Designing an antibody Fv against a DUF4926 domain

The target is a DUF4926 domain-containing protein from Pseudomonadota, or possibly one domain of it: MLNINDVIKVSKNIQDNMRAGDLGTVVHIFDQNPPVYEIEFTDNEGHTLTTVPLQKEDMSLYWVASTKKYSN

The starting binder is an antibody Fv: VH: EVQLQQSGPGLVKPSQTLSLTCAISGDSVSNSRRAWNWIRQSPSRGLEWLGRTYYSSSWSNDYAVSVKSRITINPDTSKNQFSLQLNSVTPEDTAVYYCARTLTITAVPEANFALGVWGQGTMVTVSS VL: QAVVTQPASVSGSPGQSITISCTGTSSDVFAYDVVSWYQQHPGKAPKLIIYEVSKRPSGISYRFSGSKSGNTASLTISGLQAEDEANYYCSSFYGELSFGGGTKVTVL

Predicted complex (target, then binder):
């Protein structure tokens, strides 16, 4: 289960503009089974490029908000 | 365009406090997507990260272990600046000091460590 | 004590490719992809050229590329030019941000 403000890395190419290794932030969690996470992608100036609903299998944890540590 | 302009004295006596300021134009020190860092560079120890300040729900600081007992980094939102204070300096603190801002690789400032914008540097000599 | 090590110098001729290594002193230094590379010309501040192992900030030539394998990160400069003569520093996160000792690149 992911939490708000967790940072994730996209595990595989999702769309032409969303490639494996891109980083996103969990900004919302939809109450579904399995859960669907709204992921915000930004440019390197912090502007929102897009938000995309993804499932956990499409991403890996990069930064754990609750512990303030990177994840393996 | 974002620019970081450093100021502060270049000569400090041993046992005194080193105090530097980094003024920000083109961005805000309270921008919750940024972290504001101090780094120093000396011939003997190379580049050393000293610490950072950032706003994420509240103001936070992280400091390098080697200077943690002597360092303070403070934001000043009214002047759009952030400062470095390093107490009880010795000649081993002689270095060029840089301020730097992170890229926003993630929207979470504490997860960003790539330093994309740098100040011009301030040579600080600690003379005994 | 150093977290990562770099060679003191690397040289190459114009048009050649060179590679600078950044090796962790412990086997888990590069457990994360928090690797950046900085270029520094004499008298200037460092300039970020690579972040997240292999990504280039806007405005950085594609002649600069980065990679990581095992406990070593690498910076490759292809099509070596006179202006590439500078010091190059890697950085990693190992509890805190740490920099390598730097590598002087000489263009012959």
């Amino acid at each position: 289960m992911l939490n708000i403000n967790d940072v994730i890395k996209v595990s595989k190419n999702i769309q032409d503009n969303m490639r494996a290794g891109d980083l996103g932030t969990v900004v919302h969690i939809f109450d579904q089974n399995p859960p669907v996470y709204e992921i915000e992608f930004t440019d390197n100036e912090g502007h929102t490029l897009t938000t995309v609903p993804l499932q956990k299998e499409d991403m890996s944890l990069y930064w754990v908000a609750s512990t303030k540590k990177y994840s393996n | 365009e974002v620019q970081l302009q450093q100021s502060g004295p270049g000569l400090v006596k041993p046992s005194q406090t080193l105090s530097l300021t980094c003024a920000i134009s083109g961005d805000s020190v309270s921008n919750s997507r940024r972290a504001w860092n101090w780094i120093r560079q000396s011939p003997s120890r190379g580049l050393e990260w000293l610490g950072r300040t950032y706003y994420s729900s509240s103001w936070s600081n992280d400091y390098a272990v080697s200077v943690k007992s002597r360092i303070t980094i403070n934001p000043d939102t009214s002047k759009n600046q952030f400062s470095l204070q390093l107490n009880s300096v010795t000649p081993e603190d002689t270095a060029v000091y840089y301020c730097a801002r992170t890229l926003t690789i993630t929207a979470v400032p504490e997860a960003n460590f790539a330093l994309g914008v740098w100040g011009q540097g301030t040579m600080v000599t600690v003379s005994s | 004590q150093a977290v990562v090590t770099q060679p003191a110098s690397v040289s190459g001729s114009p048009g050649q490719s060179i590679t600078i290594s950044c090796t962790g002193t412990s086997s888990d230094v590069f457990a994360y992809d928090v690797v950046s590379w900085y270029q520094q010309h004499p008298g200037k501040a460092p300039k970020l050229i690579i972040y997240e192992v292999s990504k280039r900030p806007s405005g950085i030539s594609y002649r600069f590329s980065g990679s990581k394998s095992g406990n070593t990160a690498s910076l490759t400069i292809s099509g070596l030019q006179a202006e590439d003569e500078a010091n190059y520093y890697c950085s990693s996160f190992y509890g805190e941000l740490s920099f390598g000792g730097g590598t002087k690149v000489t263009v012959l």

The site combines strands, bearing V7, K9, L23, T25, E40 and the aromatic residues Y62, W63 and Y70, with a loop running from D43 to G46. At the start, VH arginines pair with E40 and E45, CDR-H3 stretches from that loop across V7 to W63, and residues from both chains gather around Y70.

Numbering is sequential along each chain. Binder residues are labelled VH or VL, and unlabelled residues belong to the target. Structures and outcomes alike are computed rather than measured, with each mutation's effect inferred from a modelled complex. Every candidate is built on, and compared with, the best design so far: the baseline.

1. Changing T to K at position 106 of VH and F to W at position 93 of VL is predicted to be detrimental to binding, relative to the baseline. VH T106 originally rests against V7 and L23, and VL F93 against Y70. The candidate has no reliable modelled pose, so its contacts are unknown. A charge beside hydrophobic residues could be the trouble, as could the larger ring.

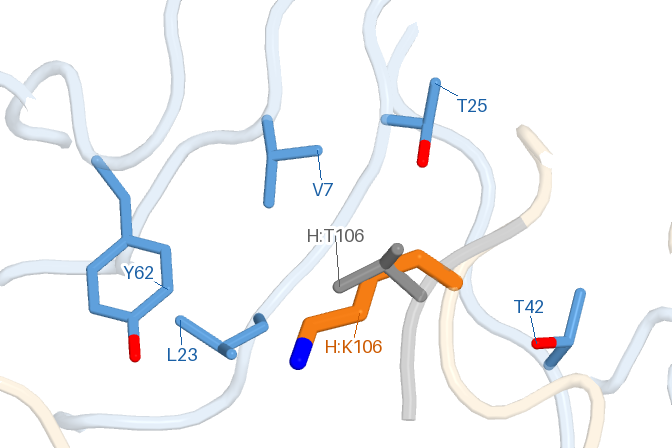
T to K at VH position 106 near V7, L23 and T25, with the old side chain in gray, the new one in orange and target residues in blue. In every panel, a dashed line is a polar contact in that particular model; the discussion ignores those that don't recur across predictions.

2. Following L to S at position 103 and E to W at position 110, both in VH, the target is expected to be bound worse than by the baseline. VH L103 normally touches N44, and VH E110 lies against W63. One side chain shrinks and the other grows, but the new complex is too uncertain to show which matters.

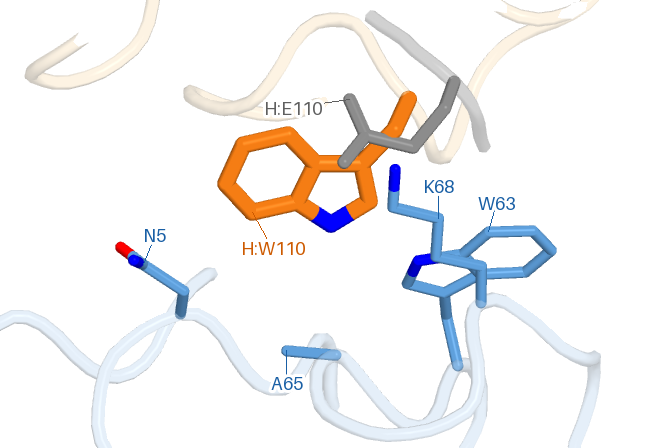
E to W at VH position 110, with N5, W63, A65 and K68.

3. After E to L at position 110 of VH and S to V at position 58 of VL, predicted affinity is lower. In the baseline, VH E110 meets W63, while VL S58 has no lasting contact. Again no dependable pose emerges. Both candidates that replace the glutamate fall behind, hinting that an acid suits this spot near K68, though neither isolates it.

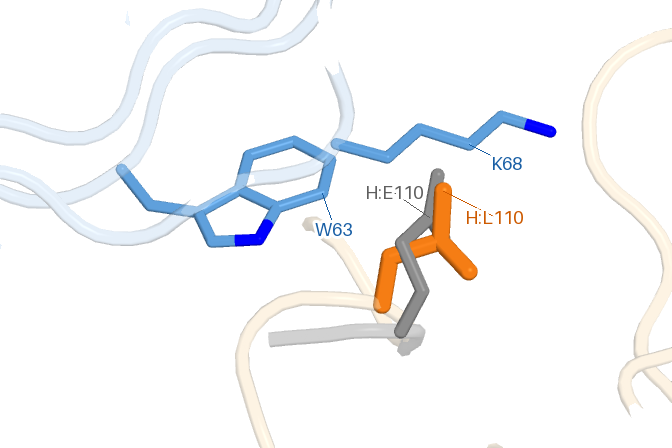
E to L at VH position 110, with W63 and K68.

4. Basically, R to H at position 33 of VH with F to I at position 93 of VL pushes predicted binding upward. VH H33 gives up the arginine's salt bridge to E40 and settles against G46. VL I93 keeps the contact with Y70, and VH V108 now reaches W63. A compact, branched side chain may fit beside Y70 better than a ring, but either mutation could be responsible. Both enter the baseline.

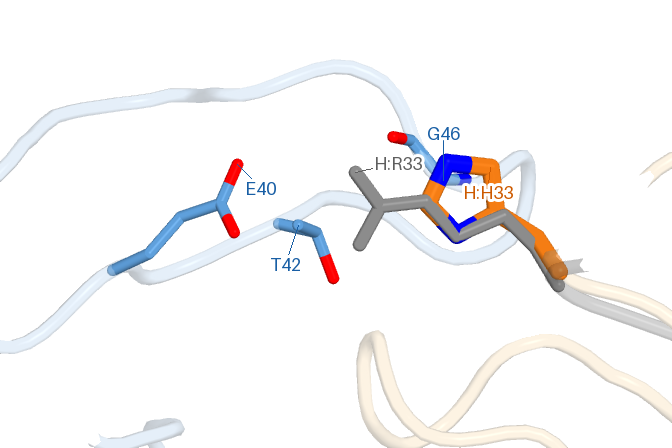
R to H at VH position 33, with E40, T42 and G46.

5. Introducing V to E at position 34 of VL sharply lowers predicted affinity. The valine sits against Y70, and the glutamate version cannot be placed on the target with confidence. A likely reason is the cost of pulling a charged group out of water to sit beside an aromatic ring.

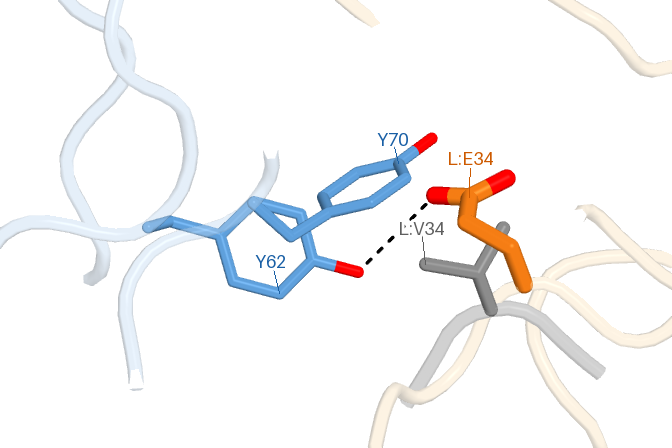
V to E at VL position 34, with Y62 and Y70.

6. Let's talk about R to K at position 101 of VH and E to I at position 52 of VL. Together they hurt predicted binding. Lysine keeps the positive charge but not the salt bridge to E45, and VH R34 loses its bridge there too. VL I52 trades a hydrogen bond to Y62 for contact with L23. A new salt bridge between VH E110 and K68 apparently fails to compensate.

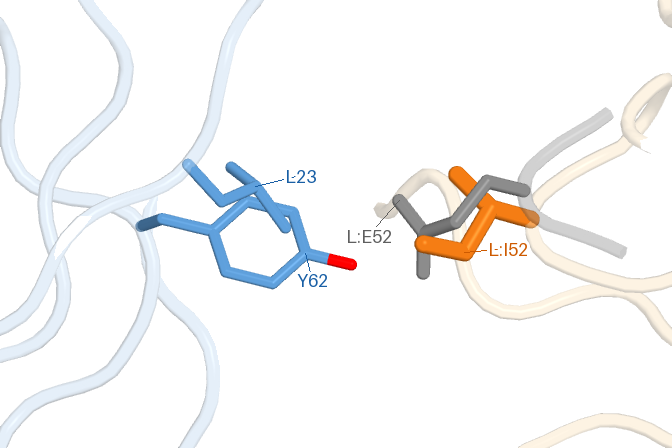
E to I at VL position 52, with L23 and Y62.

7. Changing E to D at position 52 of VL is predicted to be roughly neutral for binding, and the baseline stays. The shorter acid still hydrogen-bonds to Y62, which may be enough here. Elsewhere, VH R101 loses its bridge to E45 and VH T104 its backbone bond to N44, so not every lost contact carries a visible cost.

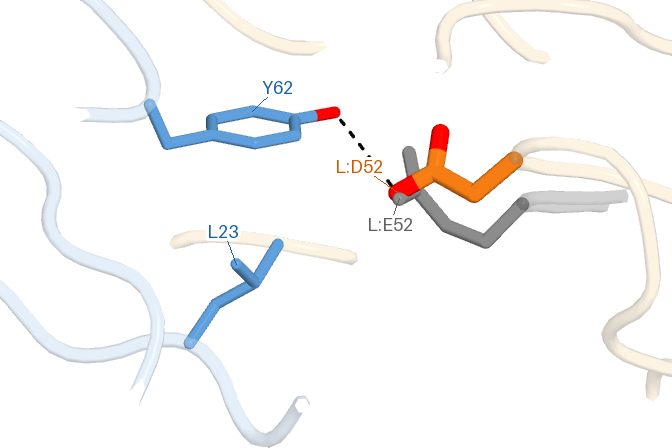
E to D at VL position 52, with L23 and Y62.

8. Following H to R at position 33 of VH and I to Y at position 93 of VL, binding is expected to be weaker than the baseline's. VH R33 recovers the E40 salt bridge and hydrogen-bonds to the G46 backbone. VL Y93 still meets Y70, but VH V108 slips off W63. Since the arginine's contacts look favorable, suspicion falls on the tyrosine, although this pair cannot settle it.

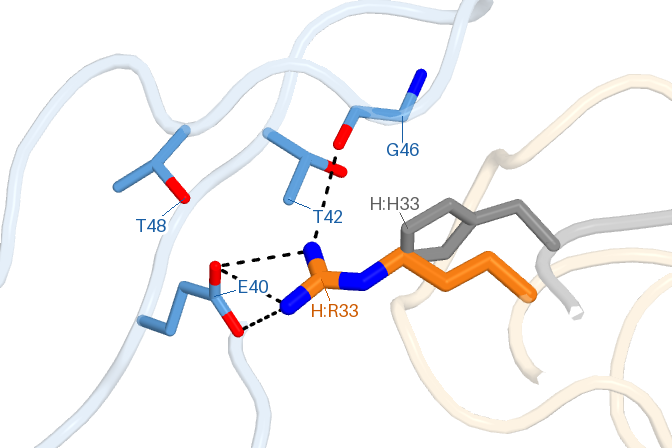
H to R at VH position 33, with E40, T42, G46 and T48.

9. After Y to R at position 32 and D to T at position 33, both in VL, modelled affinity is lower. The tyrosine lies along Y70, S71 and N72, which the arginine only grazes. Threonine cannot replace the aspartate's salt bridge to K9, and bonds to N44 and E45 also disappear. Making this binder loop more positive near a target lysine is plausibly unfavorable.

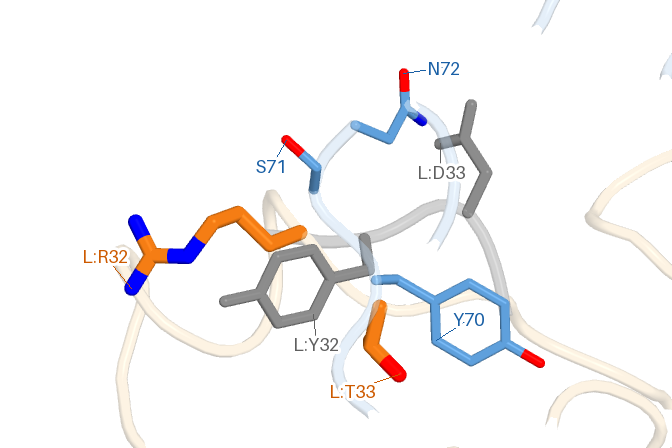
Y to R at VL position 32 and D to T at VL position 33, with Y70, S71 and N72, and the old binder overlaid on the new pose.

10. Basically, R to P at position 101 of VH with V to I at position 34 of VL pushes predicted binding downward. VL I34 touches Y70 as valine does. Proline removes the salt bridge to E45, and VH R34 loses its bond to that residue's backbone. VH T104 finds new hydrogen bonds to T42 and D43, suggesting that CDR-H3 shifts, perhaps because proline constrains its base.

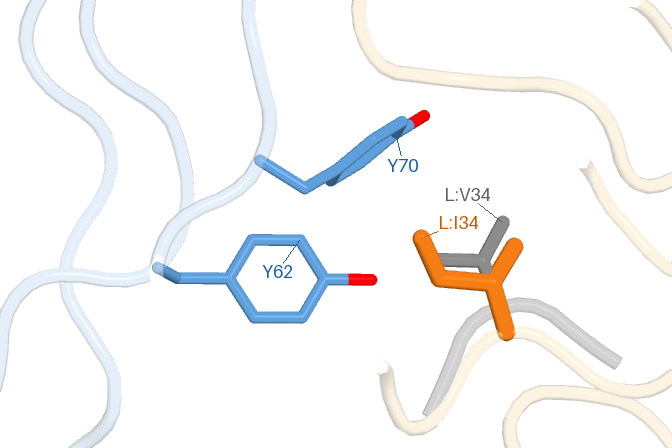
V to I at VL position 34, with Y62 and Y70.

11. Introducing H to R at position 33 and V to I at position 108, both in VH, raises predicted affinity. VH R33 again adds bonds to E40 and the G46 backbone, this time with VL I93 in place. VH I108 meets the same N5, V7, T25 and W63 as valine, and its extra carbon may fill that patch more snugly. The pair shares the credit and joins the baseline.

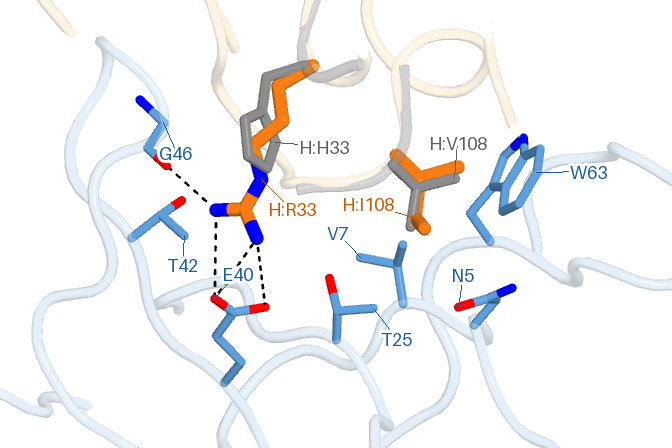
V to I at VH position 108 and H to R at VH position 33, with N5, V7, T25, E40, G46 and W63.

12. Let's talk about I to Y at position 93 of VL on its own. It hurts predicted binding badly. The tyrosine reaches beyond Y70 to W63, while VH I108 loses touch with W63 and T25. New hydrogen bonds elsewhere, to K68 and the Y70 backbone, do not rescue it. As in candidate 8, the ring seems to crowd CDR-H3 out of position.

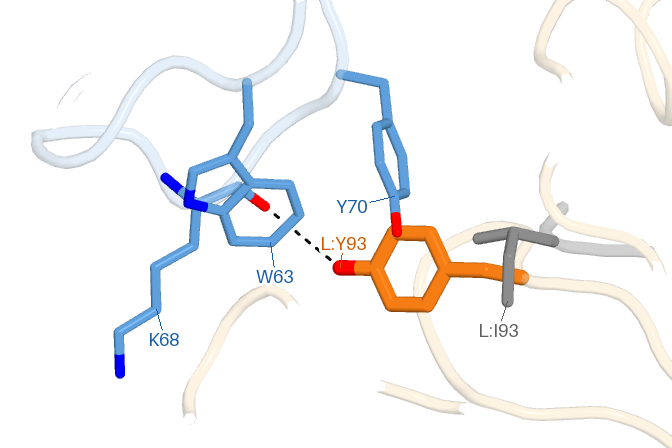
I to Y at VL position 93, with W63, K68 and Y70.

13. Changing I to V at position 108 of VH and V to L at position 34 of VL is predicted to be highly detrimental to binding. VH V108 falls short of T25. VL L34 touches Y62 as well as Y70, but VL E52 loses its hydrogen bond to Y62. Earlier baselines accommodate VH V108, so the leucine may contribute much of the damage, though it is not tested alone.

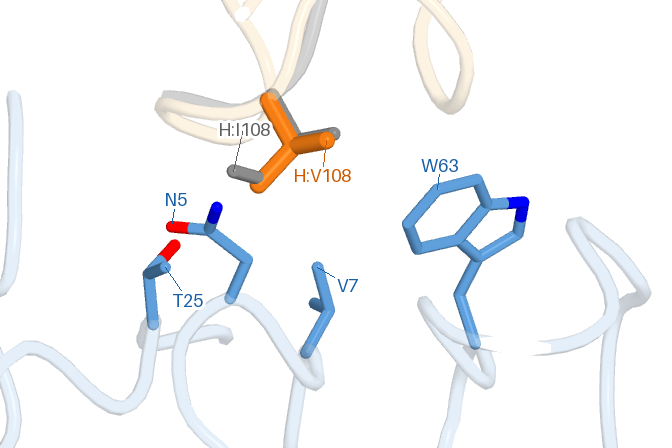
I to V at VH position 108, with N5, V7, T25 and W63.

14. Following T to A at position 104 of VH, plus Y to D at position 32 and G to E at position 95 of VL, the target is expected to be bound better than by the baseline. VH A104 keeps the backbone bond to N44 and adds one to G46, while VH I105 reaches N44 and VH A107 reaches T25. Alanine may let the backbones draw closer. VL D32 retains Y70 but lets go of S71 and N72, and VL position 95 makes no persistent contact before or after. The mutations are carried forward together, their separate contributions unknown.

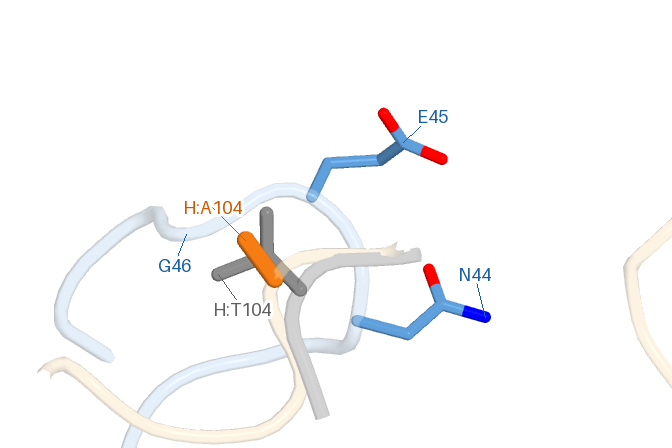
T to A at VH position 104, with N44, E45 and G46.

15. After I to L at position 108 of VH, plus D to Y at position 32 and E to N at position 95 of VL, predicted affinity is far lower. VH L108 keeps N5 and W63 but misses V7 and T25. VL Y32 regains S71 and N72, and VL N95 stays off the interface. Leucine's different branching may fit poorly, though the loss of negative charge from VL could also matter.

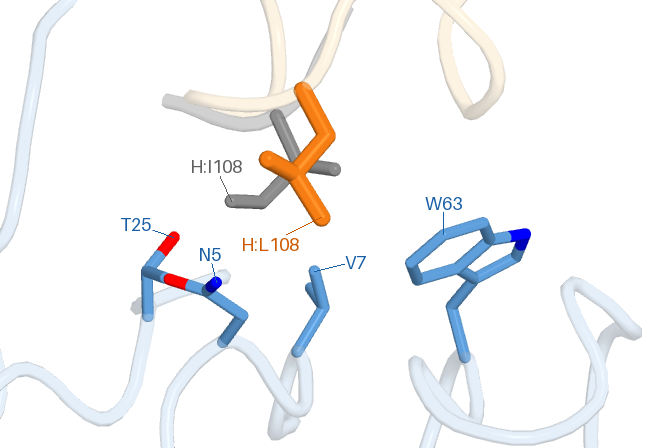
I to L at VH position 108, with N5, V7, T25 and W63.

16. Basically, F to Y at position 113 of VH pushes predicted binding upward, and it joins the baseline. The phenylalanine rests on Y70, whereas the tyrosine only brushes Y62 and Y70. The added hydroxyl is the sole change, but the contacts do not explain the gain.

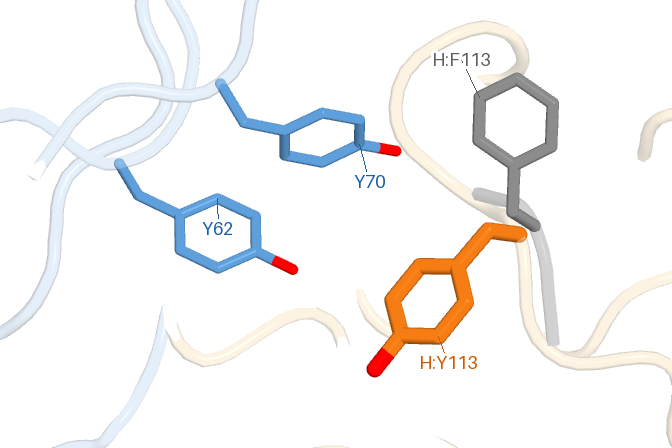
F to Y at VH position 113, with Y62 and Y70.

Candidate 16 is the best design overall, with a confidently modelled interface and far better predicted binding than the start. It differs from the start by VH A104, I108 and Y113, and VL D32, I93 and E95.

Its sequence is: VH: EVQLQQSGPGLVKPSQTLSLTCAISGDSVSNSRRAWNWIRQSPSRGLEWLGRTYYSSSWSNDYAVSVKSRITINPDTSKNQFSLQLNSVTPEDTAVYYCARTLAITAIPEANYALGVWGQGTMVTVSS VL: QAVVTQPASVSGSPGQSITISCTGTSSDVFADDVVSWYQQHPGKAPKLIIYEVSKRPSGISYRFSGSKSGNTASLTISGLQAEDEANYYCSSIYEELSFGGGTKVTVL

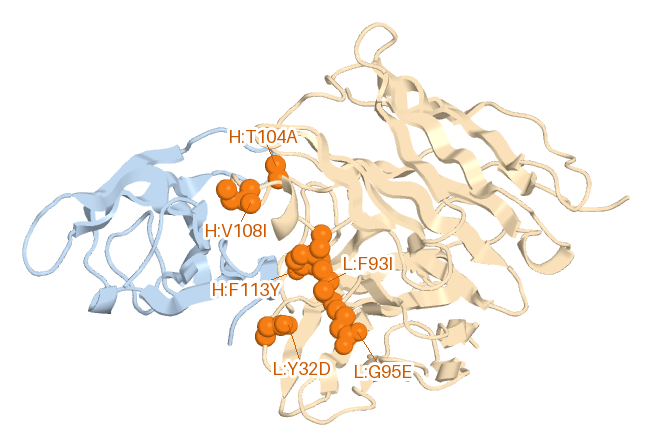
The whole final complex, with the target in pale blue, the binder in pale orange and side chains that differ from the start as orange spheres.

So what does this target want? Around E40 and E45, the predictions favor arginines, supplied by VH R33, R34 and R101, although histidine at VH position 33 also appears in an improved candidate. The N44 to G46 stretch is held backbone to backbone, and a small alanine at VH position 104 seems to suit it. For the patch of N5, V7, T25 and W63, they favor a beta-branched hydrophobic residue at VH position 108, with isoleucine in the best designs. Nearby, VH T106 and VH E110 look worth keeping.

Around Y62 and Y70, the predictions favor compact hydrophobic side chains, VL V34 and VL I93, along with tyrosine at VH position 113 and either acid at VL position 52 to hydrogen-bond with Y62. VL D33 supplies the partner for K9, while the case for VL D32 and VL E95 rests only on combined mutations.

The clearest things to avoid are glutamate at VL position 34 and tyrosine at VL position 93, each of which alone causes a large predicted loss. Leucine at VH position 108 or VL position 34, and replacing VH R101, are suspect on less direct evidence. Touching more of the target is not enough: the predictions appear to favor side chains that fit their own spot and leave their neighbors in place.